User: The target is ribonuclease P from Acrobeloides nanus.

Target sequence: MSKNSLRRLTFQLEVSSQTEFDPMQFRELIECSLKTLLGVAGPSYTFGEYDPQTQKGSIIVNSNDLNQIWATLSLYGRHLHHNIALHLNSITIPNE

Starting minibinder: DDDEEKKEEFLRMLQKVAEELNDPIFRGDEKKIEKILDELFEEVEKEAENASPKFKSFIIKQLSAFATVLSKLNPKAAKKILSFLKKLQ

Predicted structure:
Amino acid sequence: MSKNSLRRLTFQLEVSSQTEFDPMQFRELIECSLKTLLGVAGPSYTFGEYDPQTQKGSIIVNSNDLNQIWATLSLYGRHLHHNIALHLNSITIPNE
Amino acid sequence: DDDEEKKEEFLRMLQKVAEELNDPIFRGDEKKIEKILDELFEEVEKEAENASPKFKSFIIKQLSAFATVLSKLNPKAAKKILSFLKKLQ
């Protein structure tokens, strides 16, 4: 797959209860949002880094899926009774 | 690229709208949902008025994706966005 087909979405996770999410909880949030709103046969993605101190995380997606994935993550505002938001920091081309 | 910066700003604006929709969707507050969407449409019309053809295409594509996902949460809100898109095109 060419590098021009991939995008890294970097987010700042905000939780209204000010609960800190660890890396497992971040991954479950992303997985749950995509499964719930796009289904189990939804688009592929890979996890980037997640820093629990800053709650900054990233995922790598195909550029063709970017509109749907971003719409999903934006509209997924409740996770396990927490009000949450994934604030978009950047969209970049990964160097991996 | 100026278009990439505009795309990111548009995505952030939509994310703020999605965040505002969270509680009204959960509570079923249709009047507040309608107000939030009307404000979004005013902002989008301003952005589209002077947008390049590529940026306008991006706006339409992203709002279409937003409506598709939103239809699983509130079909009436999704229909309102789709109606707006017909008017915008």

Advisor: All structures and binding effects here are computed, not measured, and may be mistaken.

User: Binder Gln15 touches target Trp70 and His87 and hydrogen-bonds to the Leu86 and Leu88 backbone, while binder Leu73 meets target Leu37. Should p.Gln15His with p.Leu73Phe be avoided?

Advisor: Yes, predicted binding drops sharply. His15 bonds to target Ser74 and Leu88 but gives up Leu86 and His87, and Phe73 adds target Leu75. Binder Asn22 also loses target Gly77. Either replacement could be responsible. The starting design remains the template, the best so far.

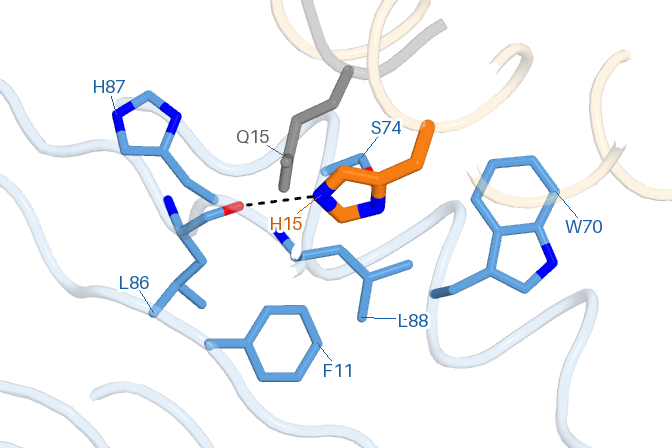
Replacement p.Gln15His near target Trp70, Ser74 and Leu88, with the old side chain gray, the new one orange and target residues blue. In every panel, a dashed line is a polar contact in that particular model; only those that persist from model to model count as bonds in the text.

User: Binder Arg12 hydrogen-bonds to the target backbone at Leu88 and Asn89. What happens with p.Arg12Lys?

Advisor: Binding probably stays level, so the template stands. Lys12 rests against target Leu88 without either bond, suggesting that those bonds are dispensable or the new contact compensates.

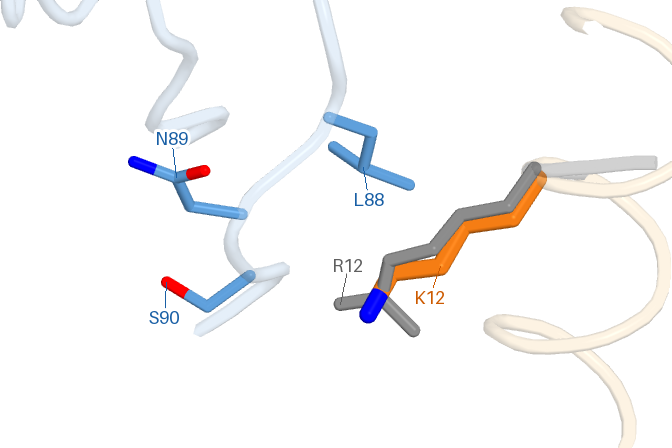
Replacement p.Arg12Lys beside target Leu88, Asn89 and Ser90.

User: Binder Asn22 touches target Gly77 and bonds to its backbone. Give me a call on p.Asn22Leu: keep, cut, or indifferent?

Advisor: Cut; modelled binding worsens. Leu22 contacts target Leu75 and Gly77 without a hydrogen bond, and binder Asp23 loses its salt bridge to target Arg78. A greasy side chain may suit this charged loop poorly.

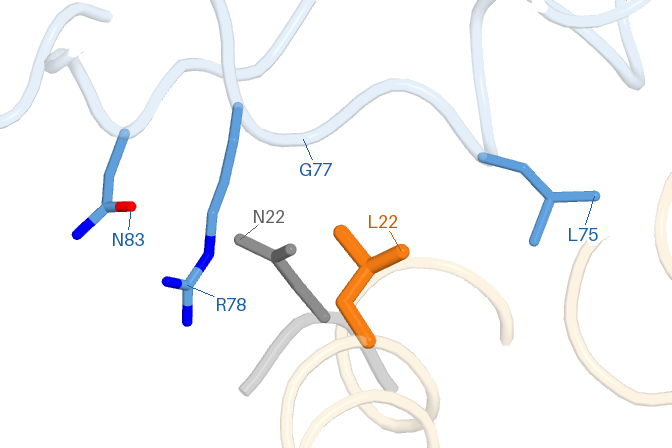
Replacement p.Asn22Leu near target Leu75, Gly77 and Arg78.

User: Binder Glu19 grazes target Ala85 and His87. Binder Gln62 lies against target Asn67 and Trp70, bonding to the former's backbone. Does the design with p.Glu19Arg and p.Gln62Leu bind less well than the template?

Advisor: No, it is predicted to bind better and becomes the template. Arg19 hydrogen-bonds to target His87 and the Leu86 backbone, while Leu62 keeps both neighbours without the bond. Binder Asn22 switches its backbone bond to target Leu75. Arginine's reach or leucine's nonpolar fit could explain the gain.

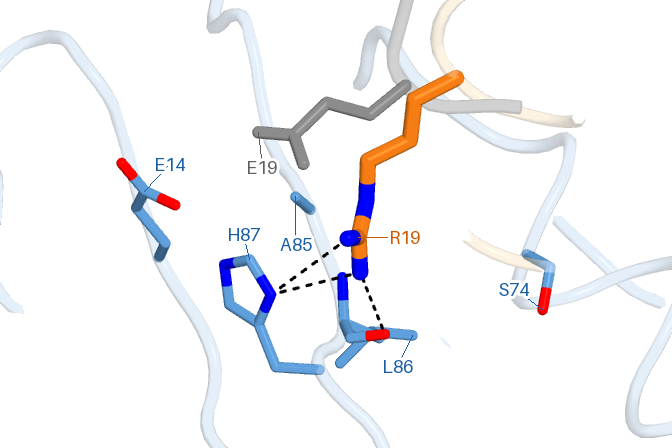
Replacement p.Glu19Arg facing target Ala85, Leu86 and His87.

User: Binder Glu8 and Lys72 bond to the target backbone at Ile91 and Leu37 respectively, and binder Leu14 leans on target Trp70. Should the combination of p.Glu8Asp, p.Leu14Tyr and p.Lys72Tyr be avoided?

Advisor: Yes, expected binding falls steeply. The binder cannot be placed reliably, so there are no new contacts to explain the loss.

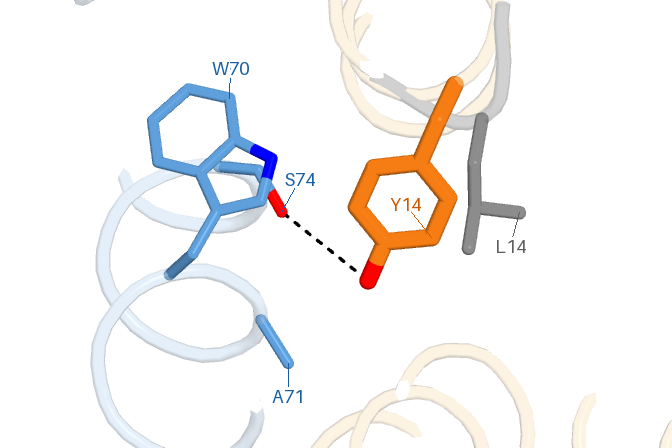
Replacement p.Leu14Tyr near target Trp70, Ala71 and Ser74.

User: The target backbone bonds to binder Glu8 through Ile91, to binder Arg12 through Leu88 and Asn89, and to binder Asn22 through Leu75. What happens with p.Glu8Met, p.Arg12His and p.Asn22Asp?

Advisor: Binding probably improves, and all three enter the template. Met8 nestles against target Leu88 and Ile91, and His12 retains the Leu88 bond. Binder Asp22 and Asp23 both gain salt bridges to target Arg78. Hydrophobic contact and charge pairing may each help, though their shares cannot be separated.

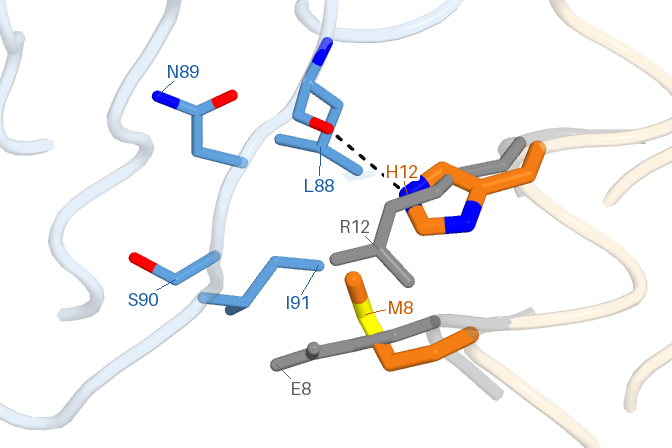
Replacements p.Glu8Met and p.Arg12His along target Leu88 to Ile91.

User: Binder Phe26 lies against target Arg78. Is p.Phe26Tyr a keep, a cut, or indifferent?

Advisor: Indifferent; predicted binding is flat, and the template keeps phenylalanine. Tyr26 makes the same contact, so its hydroxyl apparently adds little.

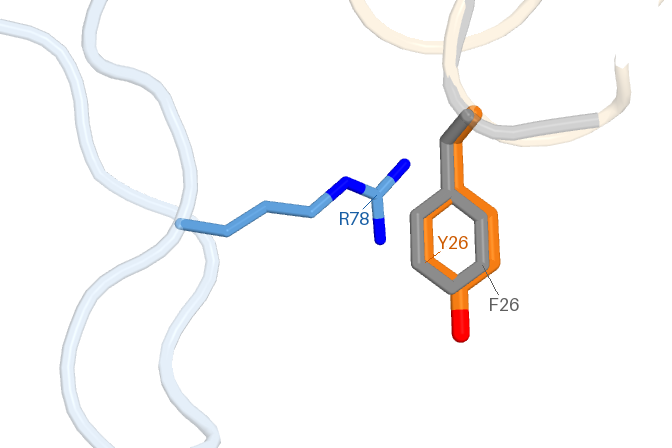
Replacement p.Phe26Tyr beside target Arg78.

User: Binder Gln15 now touches target Ser74 and His87, bonding to Ser74 and the Leu86 and Leu88 backbone. Does p.Gln15His alone give weaker binding than the template?

Advisor: No, computed binding is stronger, and this becomes the template. His15 trades the backbone bonds for one to target His87 while keeping Ser74; its ring seems suited to bridging those side chains. The earlier loss with this replacement may therefore reflect binder Phe73 or the different surrounding residues.

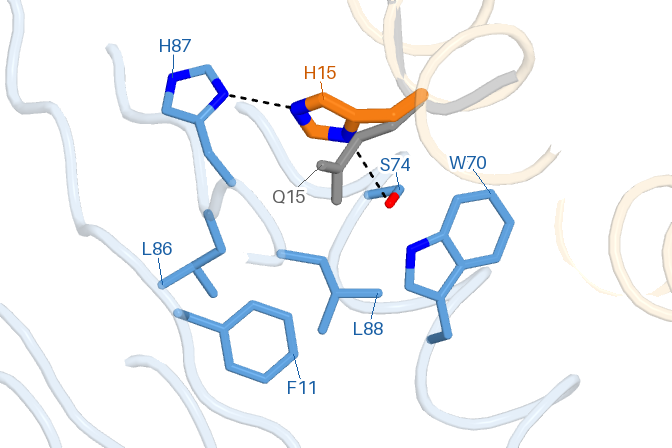
Replacement p.Gln15His among target Ser74, Leu86, His87 and Leu88.

User: Binder Met8 touches target Leu88 and Ile91, His15 bonds to target Ser74 and His87, and Val69 sits among target Leu37, Ala71, Thr72 and Leu75. Should I avoid combining p.Met8Thr, p.His15Asn and p.Val69Met?

Advisor: Yes, predicted binding drops greatly. Thr8 hardly reaches target Ile91, Asn15 loses target His87, and Met69 exchanges target Leu37 and Leu75 for Leu38. Poorer hydrophobic fit is plausible, but no single replacement is isolated.

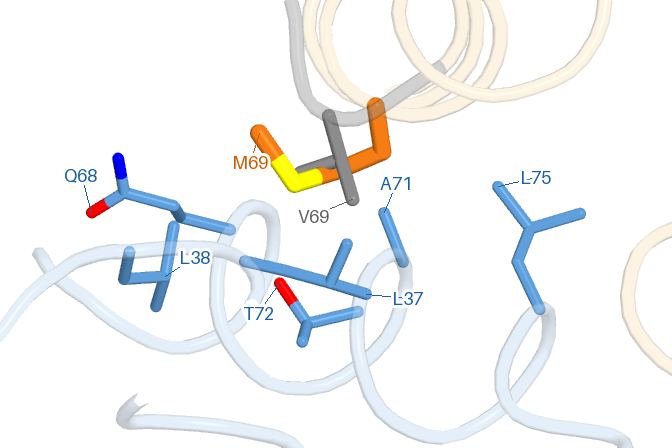
Replacement p.Val69Met among target Leu37, Leu38, Ala71, Thr72 and Leu75.

User: Binder Ala65 meets target Asn67 and Gln68, and binder Lys72 meets target Leu37. How does binding respond to p.Ala65Gly with p.Lys72Leu?

Advisor: It probably deteriorates badly. Gly65 loses both contacts and only brushes target Ala71. Leu72 still reaches target Leu37, but binder Val69 no longer does. Glycine may leave a gap and loosen the helix, although the leucine could also contribute.

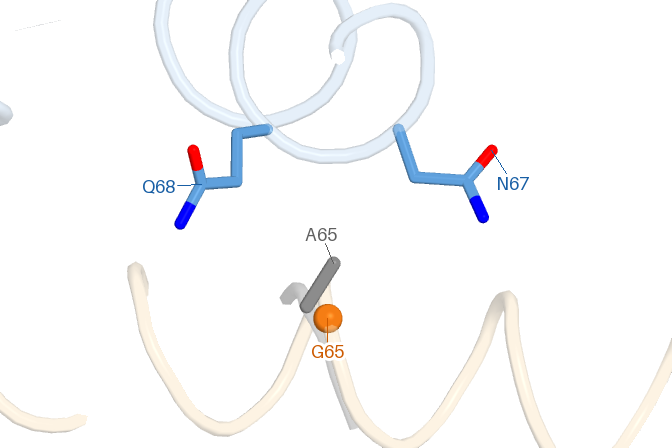
Replacement p.Ala65Gly opposite target Asn67 and Gln68.

User: Binder Phe66 and Leu70 both touch target Leu75, and Phe66 also meets target Trp70. What is your call on p.Phe66Leu with p.Leu70Phe?

Advisor: Cut; modelled binding is much worse. Those contacts persist, and Leu66 adds target Ala71, while binder His15 moves a bond from target His87 to the Leu86 backbone. The contacts do not readily explain so large a loss.

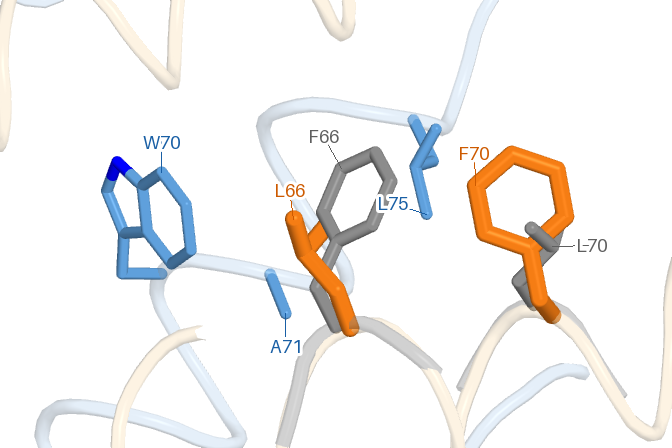
Replacements p.Phe66Leu and p.Leu70Phe near target Trp70, Ala71 and Leu75.

User: Binder Arg19 now bonds to the backbone of target Ser74, and Val69 contacts target Leu37, Ala71, Thr72 and Leu75. Does the design with p.Arg19Ala and p.Val69Leu bind less well?

Advisor: Yes, far less well by prediction, with no dependable arrangement of the complex. Alanine cannot supply arginine's bond, and leucine might overfill valine's space, but both explanations are conjecture.

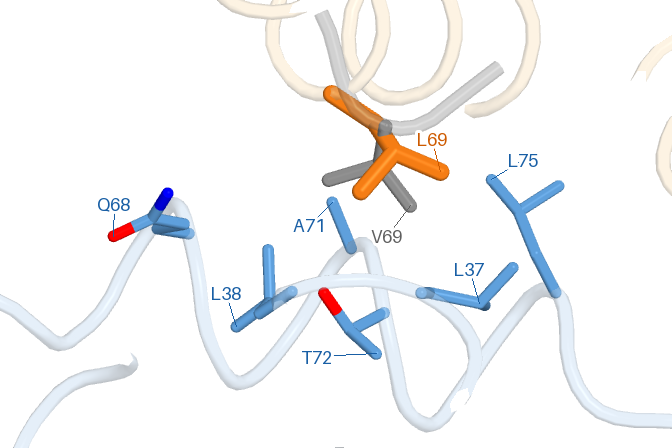
Replacement p.Val69Leu among target Leu37, Ala71, Thr72 and Leu75.

User: Binder Met8 contacts target Leu88 and Ile91, Leu14 contacts target Trp70, and Phe66 contacts target Trp70 and Leu75. Is the set p.Met8Ile, p.Leu14Gln and p.Phe66Trp one to avoid?

Advisor: Yes, expected binding falls a long way. Ile8 retains only target Ile91, and Gln14 scarcely reaches target Trp70. Trp66 leaves that ring and bonds to target Ser74, while binder His15 loses both hydrogen bonds. Thinner nonpolar cover on target Trp70 and competition for Ser74 are possible causes.

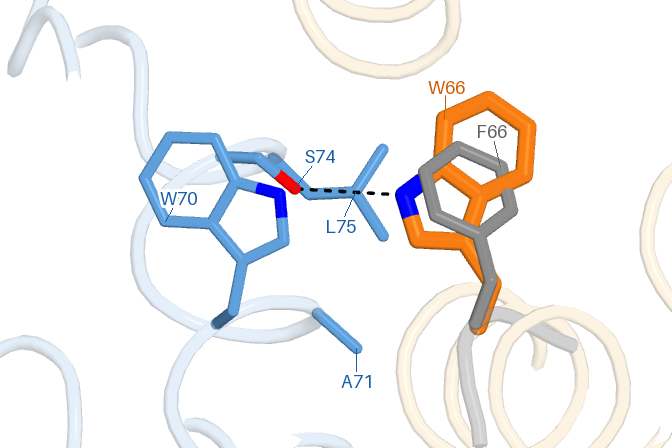
Replacement p.Phe66Trp beside target Trp70, Ala71, Ser74 and Leu75.

User: Binder Ala65 touches target Asn67 and Gln68. What happens when the binder carries p.Ala65Ser?

Advisor: Binding probably holds steady, and alanine stays in the template. Ser65 keeps only target Asn67, suggesting that a small side chain suffices without the Gln68 contact.

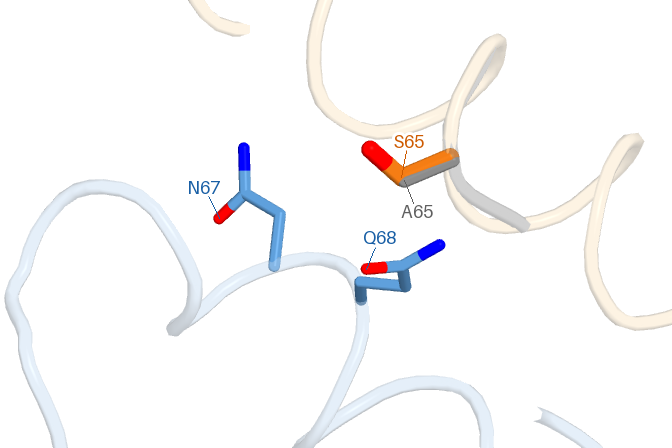
Replacement p.Ala65Ser opposite target Asn67 and Gln68.

User: Binder Ala18 sits against target Ser74 and Leu75, Asp23 pairs with target Arg78, and Ala65 meets target Asn67 and Gln68. Keep, cut, or indifferent on p.Ala18Leu, p.Asp23Met and p.Ala65Met together?

Advisor: Cut; predicted binding worsens severely, and no trustworthy placement emerges. Enlarging two alanines may hold the helices off the target, and methionine cannot form the salt bridge.

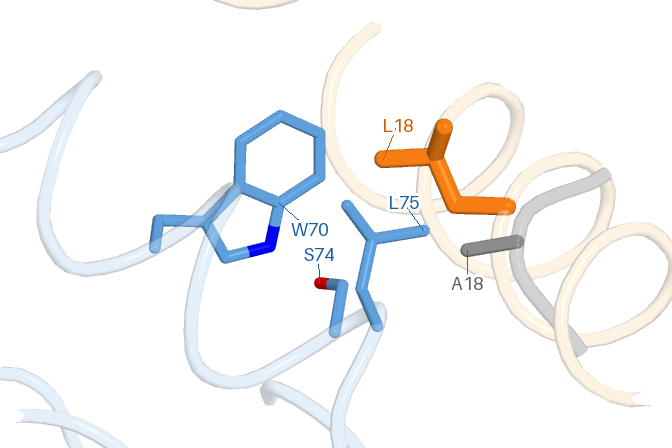
Replacement p.Ala18Leu near target Trp70, Ser74 and Leu75.

User: Binder Ala18 touches target Ser74 and Leu75, and Asp22 pairs with target Arg78. Does the design with p.Ala18Met and p.Asp22Val bind less well than the template?

Advisor: Yes, it is predicted to bind far less well. Met18 adds target Trp70 and Ala71, but binder Phe66 loses target Trp70 and binder His15 loses its bond to target His87. Val22 touches target Leu75 and forms no salt bridge. Crowding and lost charge pairing may both matter.

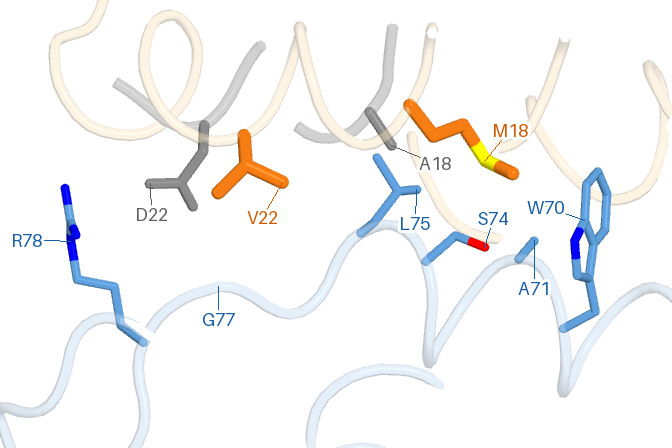
Replacements p.Ala18Met and p.Asp22Val near target Trp70, Ser74, Leu75 and Arg78.

User: Which design is best overall?

Advisor: The last template, carrying p.Glu8Met, p.Arg12His, p.Gln15His, p.Glu19Arg, p.Asn22Asp and p.Gln62Leu, is predicted to bind far better than the start.

Final sequence: DDDEEKKMEFLHMLHKVARELDDPIFRGDEKKIEKILDELFEEVEKEAENASPKFKSFIIKLLSAFATVLSKLNPKAAKKILSFLKKLQ

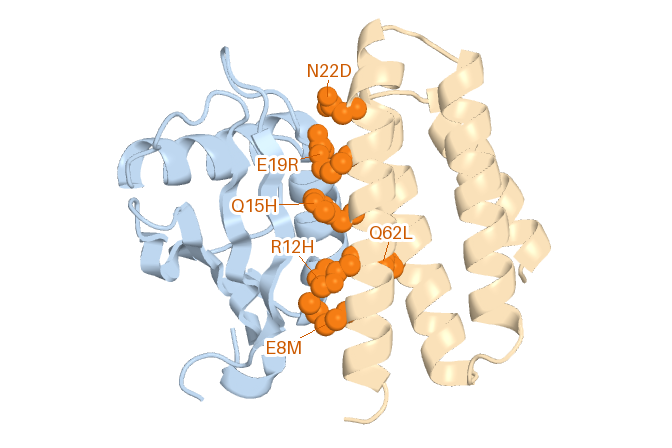
The final complex, with the target pale blue, the binder pale orange and side chains that differ from the start as orange spheres.

User: What does this target want from a binder?

Advisor: The predictions favor a nonpolar face built from the binder's first and third helices. Binder Leu11, Leu14, Leu62 and Phe66 surround target Trp70; binder Val69, Leu70 and Leu73 cover the target's Leu37 and Leu75 patch; and binder Met8 reaches target Leu88 and Ile91.

Around that face, they favor matched polar groups: binder His15 bridging target Ser74 and His87, binder His12 and Arg19 bonding to the target backbone, and binder Asp22 and Asp23 pairing with target Arg78, beside an aromatic ring at binder position 26. Only His15 shows a predicted gain as a lone replacement.

They also favor small side chains at binder positions 18 and 65, and disfavor hydrophobic ones at 22. Designs with glycine at 65, larger residues at 69, or replacements of binder Leu14 or Phe66 all fare poorly in prediction, though always alongside other changes, so those cautions are tentative.